# Substitutions in a minibinder against a Litoreibacter folate-binding domain protein

The target is an aminomethyltransferase folate-binding domain-containing protein from Litoreibacter.

Target sequence: MVELVARTPCEGLLPYEAGEAELSEIIPKRITSLAPFEDSTLLKPLKTALGVELPAPGQSVKAKDGRIVWTGQNQFFVLDAEVPALDAAVTDQSDAWAMVALGGAAAIDVMARICPLDCAHMTASQVARSLIGHMPAIIIRTKTGFEIMVFRAFAKTLVNEVSHVMDAVAARGALST

Starting minibinder: GDRFRLFFDEDDRLVRIENLDGDDEYAQLLFSQFAGLTKEELRDILEANKDDPEIQEILRPFIEALQ

Predicted starting complex, target first:
Amino acid sequence: MVELVARTPCEGLLPYEAGEAELSEIIPKRITSLAPFEDSTLLKPLKTALGVELPAPGQSVKAKDGRIVWTGQNQFFVLDAEVPALDAAVTDQSDAWAMVALGGAAAIDVMARICPLDCAHMTASQVARSLIGHMPAIIIRTKTGFEIMVFRAFAKTLVNEVSHVMDAVAARGALST
Amino acid sequence: GDRFRLFFDEDDRLVRIENLDGDDEYAQLLFSQFAGLTKEELRDILEANKDDPEIQEILRPFIEALQ
Repeated sequence: MVELVARTPCEGLLPYEAGEAELSEIIPKRITSLAPFEDSTLLKPLKTALGVELPAPGQSVKAKDGRIVWTGQNQFFVLDAEVPALDAAVTDQSDAWAMVALGGAAAIDVMARICPLDCAHMTASQVARSLIGHMPAIIIRTKTGFEIMVFRAFAKTLVNEVSHVMDAVAARGALST
Repeated sequence: GDRFRLFFDEDDRLVRIENLDGDDEYAQLLFSQFAGLTKEELRDILEANKDDPEIQEILRPFIEALQ
């Protein structure tokens, strides 16, 4: 009997909890990058297929069956949803990224210790590019916390650094109670 | 392997990667990861990962372009 087993980037490492913070893995159905060509006509086909326009810089939007995330100058990710043929550079990046969710009452305190962004002032749906240590990251603010994407090769390092900070925040919180 | 060209804006931030020898699929992957970083930030990432052969091979276009 032959069994094919897909390994996720953070397999065996998550979920993790410490104090008022929790870290879990997100596995999008697919990740597709979009880079619109200059003066492209992609707006109508995209809106027809996904029900929304591309977000403004620093934003993400819910779409039919997924999300569209601004990820840099003239670059977007479509998470989960299928992407039709478009007047854009379209690249499947589903196997290239690790994605995690950081939640709980301490999520903002954890983020403040792992990256230089002022994450407390991000509002739901906002997106920023930043470094976590020396790992380029896409950081998405959600209603319940943050989502973090890094290149797949950094998955273990990301989990180790975030969980270490979660432990430190939990220890500080215990002293305050 | 393929040669790549990196484009930086007036604020020294990475805004485009072009494959000179083939299609742009890998160039687009690299750009997705590193878009908007400065040359200094890219150099710091290279130094932090200097002992990781897999990361060094992924970063080869930046090593060549930043020399």

All structures and binding effects described here are predictions, not measurements, and may be mistaken.

Design 1. Changing leucine 29 to arginine in the binder's first helix is computed to be unfavorable, so the starting design remains the reference, the best so far. Leu29 lies against the target's Gln93 and Phe151. Arginine gives up that packing for a hydrogen bond to the backbone of target Asp92, probably a poor trade for nonpolar contact with an aromatic ring.

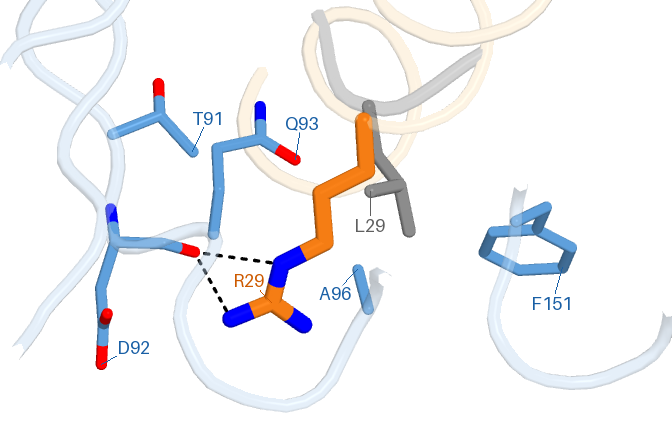
Leucine 29 to arginine near target Asp92, Gln93 and Phe151, with the old side chain gray, the new one orange and target residues blue. Each close-up shows one of several predicted models, with close polar atoms joined by dashes; the description keeps to bonds found in a majority of the models.

Design 2. With asparagine 49 changed to tyrosine in the second helix, the design is superior by the score and becomes the reference. Asparagine only grazes the target's Phe154, whereas tyrosine rests against both Phe154 and His134. Its longer reach and flat ring seem well suited to these aromatic neighbors.

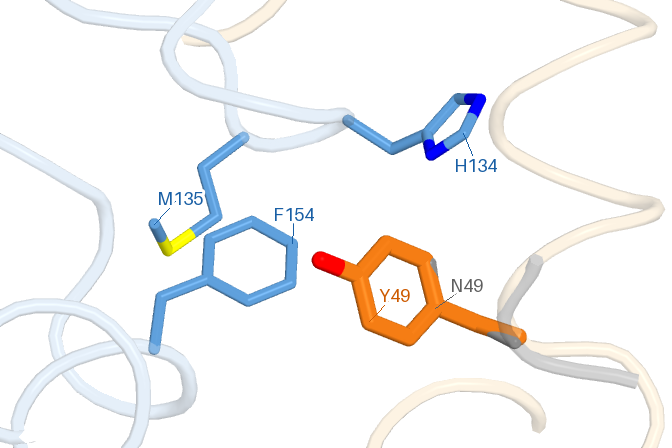
Asparagine 49 to tyrosine, with target His134, Met135 and Phe154.

Design 3. Serine 32 to alanine in the first helix and glutamate 41 to serine in the second are together computed to be strongly unfavorable. Alanine keeps the packing on target Phe77 and the backbone hydrogen bond to target Arg129, but without a hydroxyl it loses the bonds to the target's Gln75 and Gln93. Ser41 lacks glutamate's contact with target Leu131. Either loss could matter, and neither substitution is kept.

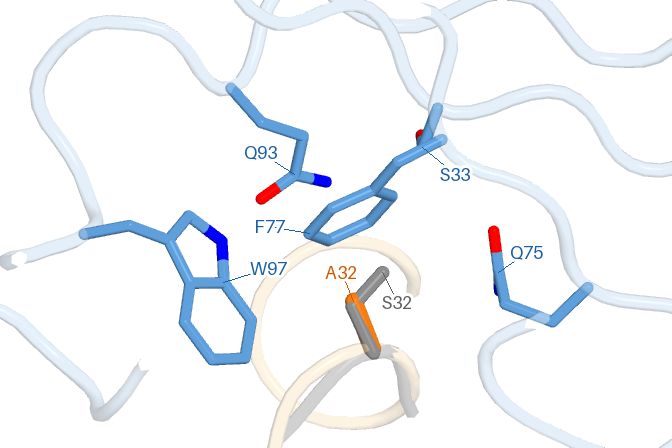
Serine 32 to alanine, with target Gln75, Phe77 and Gln93.

Design 4. Substituting aspartate 9 to alanine in the first strand leaves the score essentially unchanged, and the reference stays. Aspartate only brushes the target's Gln73, and alanine makes no lasting contact, so this side chain appears to contribute little.

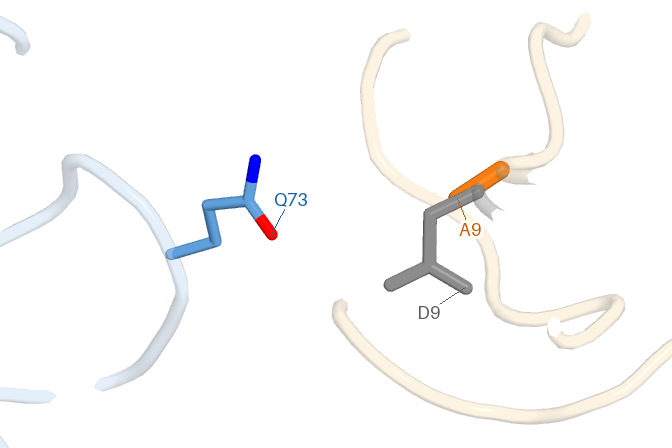
Aspartate 9 to alanine, with target Gln73.

Design 5. The combination of glutamate 41 to lysine and tyrosine 49 to glutamine, both in the second helix, is far inferior by the score and is discarded. In the reference, Glu41 meets target Leu131 and Tyr49 meets target His134 and Phe154. The new design cannot be placed reliably on the target, so its contacts are unknown. The charge reversal, the missing ring or both could be responsible.

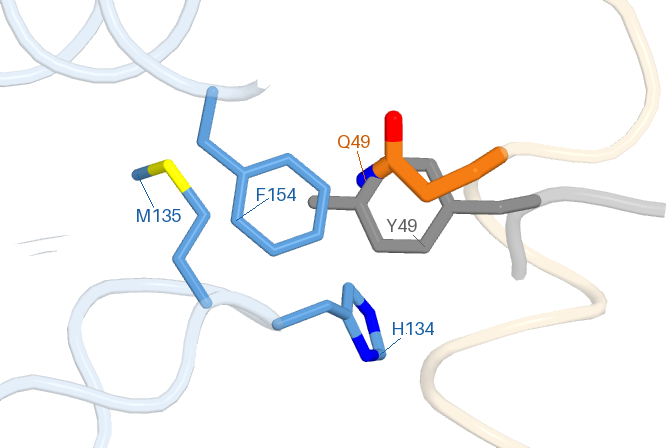
Tyrosine 49 to glutamine, with target His134, Met135 and Phe154.

Design 6. Leucine 29 to isoleucine and glutamine 33 to alanine, both in the first helix, are computed to be favorable and enter the reference. Leu29 touches the target's Ala96 and Phe151, while Ile29 touches Thr91, Gln93 and Phe151. Ala33 retains the contact with Phe151 and the backbone bond to target Arg129, and also meets target Trp97. The binder's Leu30 reaches Phe151 too, although its Val15 and Phe31 lose contact with target Gln73 and Gln75, respectively. Compact nonpolar side chains may seat this helix better, but the credit belongs to the pair.

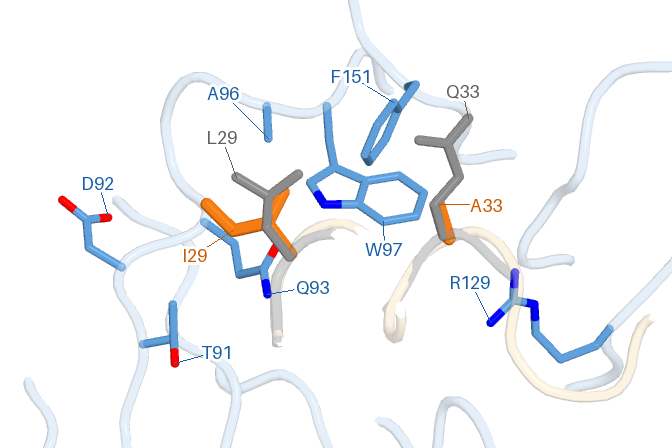
Glutamine 33 to alanine and leucine 29 to isoleucine, with target Thr91, Gln93, Trp97, Arg129 and Phe151.

Design 7. Tyrosine 49 to leucine in the second helix gives a design that is inferior by the score, so tyrosine stays. Leucine still packs against target Phe154 but no longer against His134, and the binder's Leu37 comes away from target Leu131. Hydrophobicity alone seems insufficient here, since the aromatic ring spans a patch that leucine only partly covers.

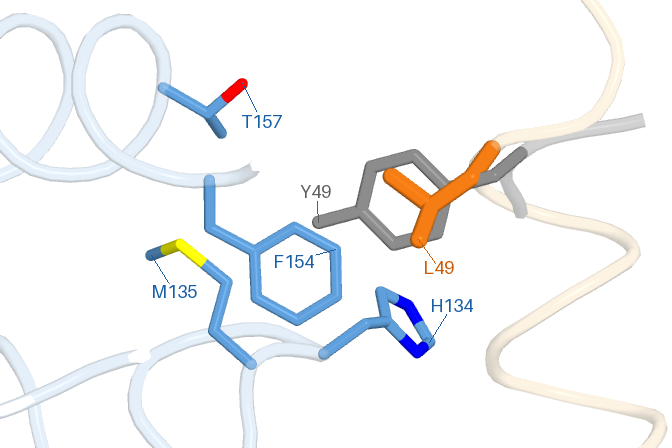
Tyrosine 49 to leucine, with target His134, Met135, Phe154 and Thr157.

Design 8. Alanine 35 to glutamine, in the loop after the first helix, and isoleucine 45 to methionine, in the second helix, make a design that is superior by the score. Both are carried forward. Where alanine has no stable contact, Gln35 lies against the target's Gly72 and Arg129 and hydrogen bonds to the backbone of its Gln73. Met45 keeps isoleucine's contact with target Pro136 and exchanges His134 for Phe154. The binder's Phe34 also reaches Phe154, and its Tyr49 adds target Met135 and Thr157, while Ile29 and Leu37 shed some packing. The added reach of either new side chain could explain the gain.

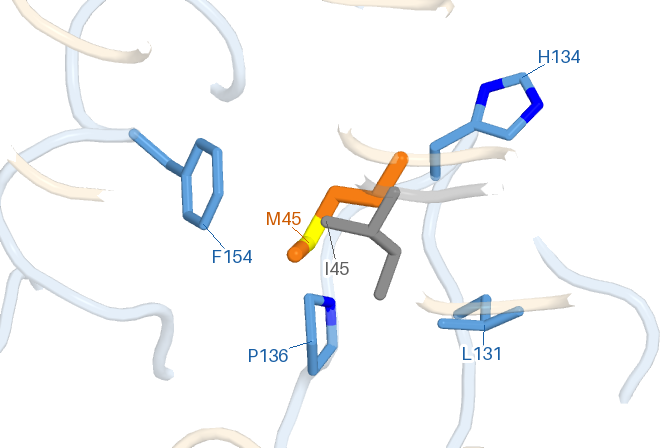
Isoleucine 45 to methionine, with target His134, Pro136 and Phe154.

Design 9. Leucine 30 to tyrosine in the first helix, with methionine 45 back to isoleucine in the second, is computed to be neutral and is not adopted. Tyr30 meets target Phe151 just as leucine does. Ile45 returns from target Phe154 to His134, still touching Pro136. This hints that Gln35 matters more than Met45 in design 8, although Tyr30 could be masking a loss.

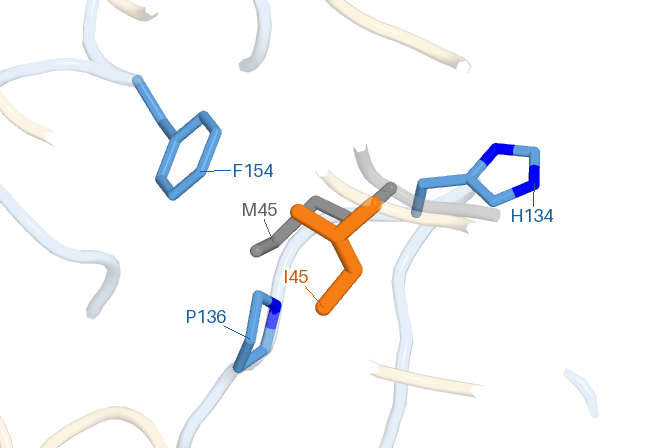
Methionine 45 to isoleucine, with target His134, Pro136 and Phe154.

Design 10. The score hardly moves for glutamine 28 to leucine in the first helix, and the reference is retained. Glutamine packs against the target's Thr91, whereas leucine only skims Thr91 and Gln93. A more hydrophobic side chain apparently finds little to bury at this polar edge.

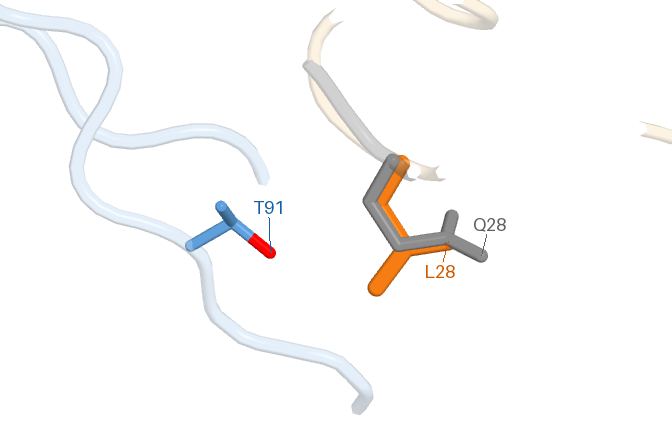
Glutamine 28 to leucine, with target Thr91.

Design 11. Serine 32 to aspartate in the first helix, together with glutamate 41 to aspartate in the second, is computed to be unfavorable and is set aside. Asp32 stays well connected, hydrogen bonding to the target's Ser33 and Gln93 and making backbone bonds with Gln75 and Arg129. The shorter Asp41 scarcely reaches target Leu131. That weaker contact may be the cost, or the carboxylate at 32 may lose too much hydration beside target Phe77. Additional hydrogen bonds do not guarantee better predicted binding.

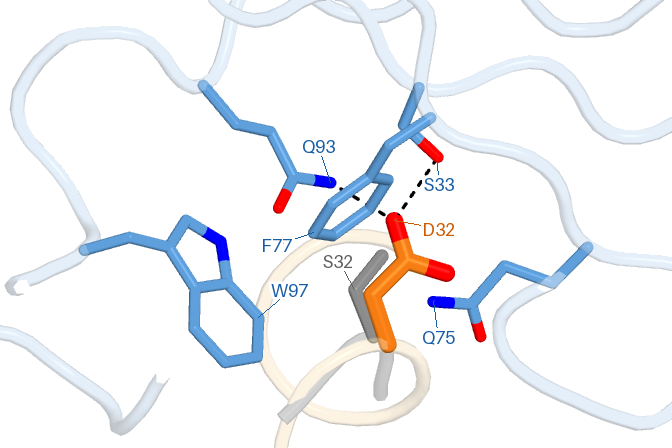
Serine 32 to aspartate, with target Ser33, Gln75, Phe77 and Gln93.

Design 12. Glutamate 25 to glycine in the first helix and isoleucine 58 to aspartate in the third leave the design level by the score, and neither is kept. Position 25 has only a glancing contact with target Thr91 either way. Asp58 keeps isoleucine's contact with target Ala153 but loses Phe151, as does the binder's Phe34. The contacts do not explain why these losses are tolerated.

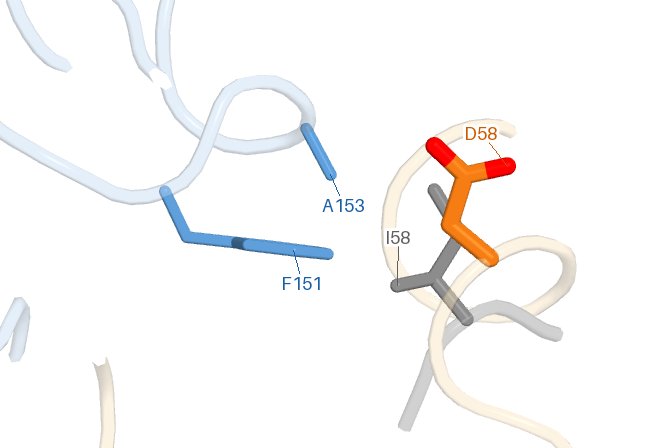
Isoleucine 58 to aspartate, with target Phe151 and Ala153.

Design 13. In the third helix, phenylalanine 62 to leucine is computed to make no real difference, so the reference stands. Neither side chain has a persistent contact with the target. The binder's Gln35 gains a hydrogen bond to target Gln75, without evident benefit.

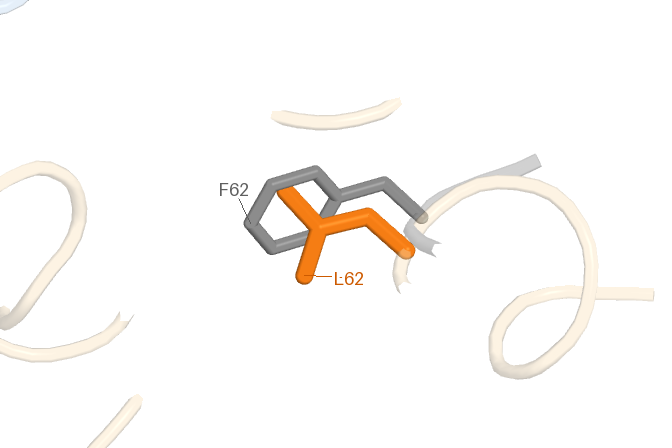
Phenylalanine 62 to leucine, with no target residue near enough to be drawn.

Design 14. Glutamate 25 to lysine in the first helix ties with the reference by the score and is left behind. Glutamate grazes the target's Thr91, and lysine grazes both Thr91 and Asp92. Despite the nearby acid, no salt bridge appears, and the position seems too peripheral for its charge to matter.

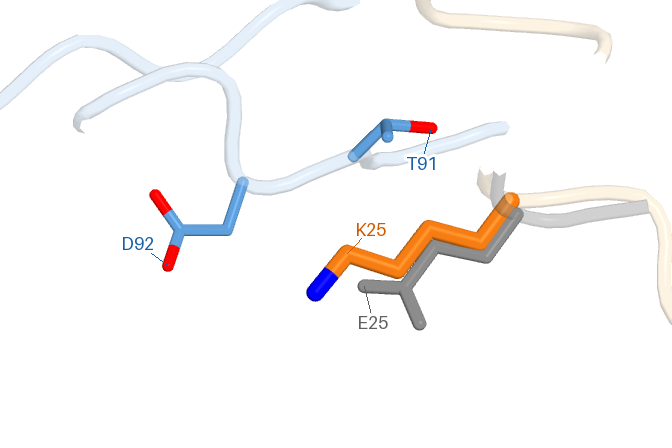
Glutamate 25 to lysine, with target Thr91 and Asp92.

Design 15. Changing isoleucine 29 to phenylalanine in the first helix yields a design that is inferior by the score, so isoleucine remains. The ring keeps the contact with target Phe151 and adds Thr91 and Gln93, while the binder's Tyr49 gains a hydrogen bond to target Glu161. These gains do not account for the outcome. Possibly the rigid ring fits less comfortably than an aliphatic side chain.

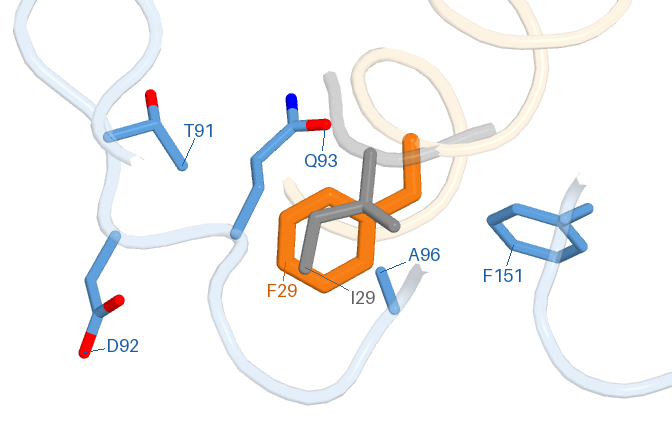
Isoleucine 29 to phenylalanine, with target Thr91, Gln93 and Phe151.

Design 16. Isoleucine 29 to leucine and phenylalanine 34 to aspartate, both in the first helix, are computed to be highly unfavorable and are dropped. Phe34 lies against the target's Pro136, Phe151 and Phe154. In the new design the binder shifts, and Asp34 instead meets target Trp70 and hydrogen bonds to the backbone of Gln73. Leu29 extends to target Gln75, Phe77 and Gln93, while the binder's Ser32 loses its contacts with them. Since earlier references accommodate Leu29, the likelier cause is replacing a ring on a nonpolar patch with a charge.

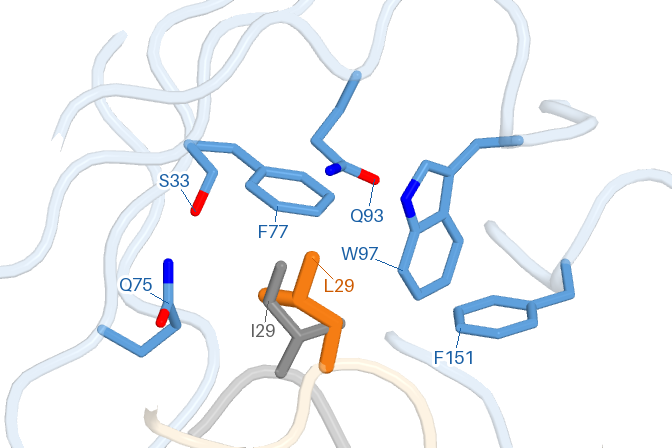
Isoleucine 29 to leucine, with the old binder laid onto the new pose, near target Gln75, Phe77, Gln93 and Phe151.

Design 17. With glutamine 28 to serine in the first helix and methionine 45 to glutamine in the second, the design is far inferior by the score, and the reference holds. Ser28 loosens the contact with target Thr91. Gln45 packs on target His134 and Pro136 and hydrogen bonds to the His134 backbone, but loses methionine's contact with Phe154. The binder's Phe34, Leu37 and Tyr49 each lose some packing too. Because position 28 tolerates leucine, suspicion falls mainly on the polar amide at 45, though it is not tested alone.

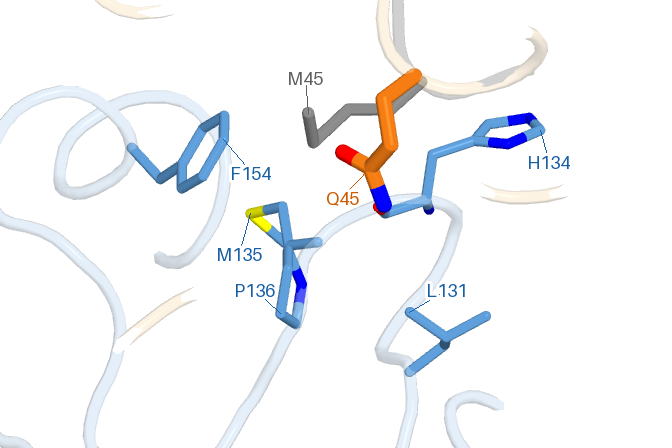
Methionine 45 to glutamine, with target His134, Pro136 and Phe154.

Design 18. Isoleucine 58 to tryptophan in the third helix is computed to be favorable and joins the reference. Tryptophan preserves the contacts with the target's Phe151 and Ala153 and adds Arg152. Meanwhile, binder Phe34 loses target Phe151, and binder Gln35 loses target Arg129. Given the neutral result with aspartate in design 12, the broad indole probably helps by covering surface that neither smaller side chain reaches.

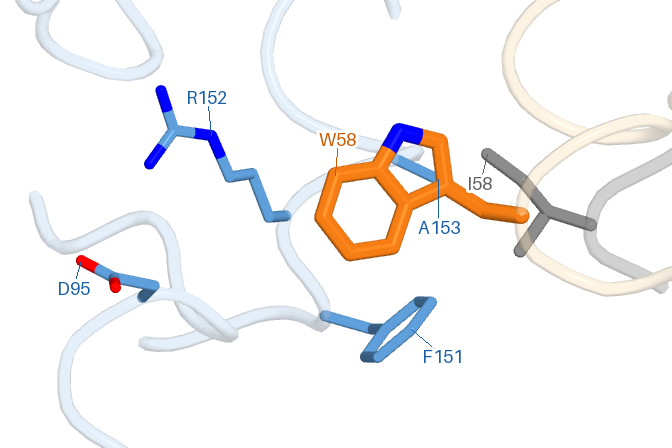
Isoleucine 58 to tryptophan, with target Phe151, Arg152 and Ala153.

Design 18 is the best overall and is far superior to the start by the score, with a confidently predicted interface. It carries Ile29, Ala33, Gln35, Met45, Tyr49 and Trp58.

Final minibinder: GDRFRLFFDEDDRLVRIENLDGDDEYAQILFSAFQGLTKEELRDMLEAYKDDPEIQEWLRPFIEALQ

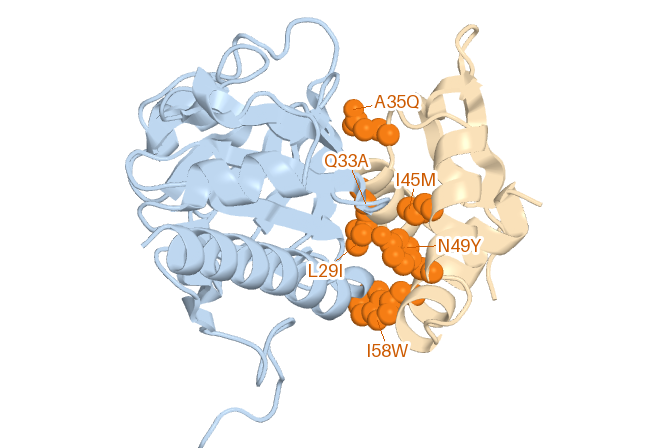
The final complex, with the target pale blue, the binder pale orange and side chains that differ from the start as orange spheres.

The predictions favor a binder that covers the target's Pro136, Phe151 and Phe154 with nonpolar side chains. On the binder, that means aliphatic residues at 29 and 45 and an aromatic ring at 34, with a small alanine at 33 beside target Trp97. Large rings are preferred at 49, where tyrosine spans target His134 and Phe154, and at 58, where tryptophan covers target Phe151 through Ala153.

On the polar side, they favor a small, neutral serine at binder position 32, bonding to target Gln75 and Gln93, and glutamine at 35, reaching the backbone of target Gln73. Glutamate is the safest choice at 41. The evidence for positions 32 to 35, 41 and 45 comes from paired substitutions and is less certain. Binder positions 9, 25 and 62 appear to offer little.

The predictions argue against arginine or phenylalanine at binder position 29, against removing the ring at 49, and probably against a charge at 32 or 34 or a polar amide at 45. On this target, a hydrogen bond gained at the expense of nonpolar packing is generally expected to weaken binding.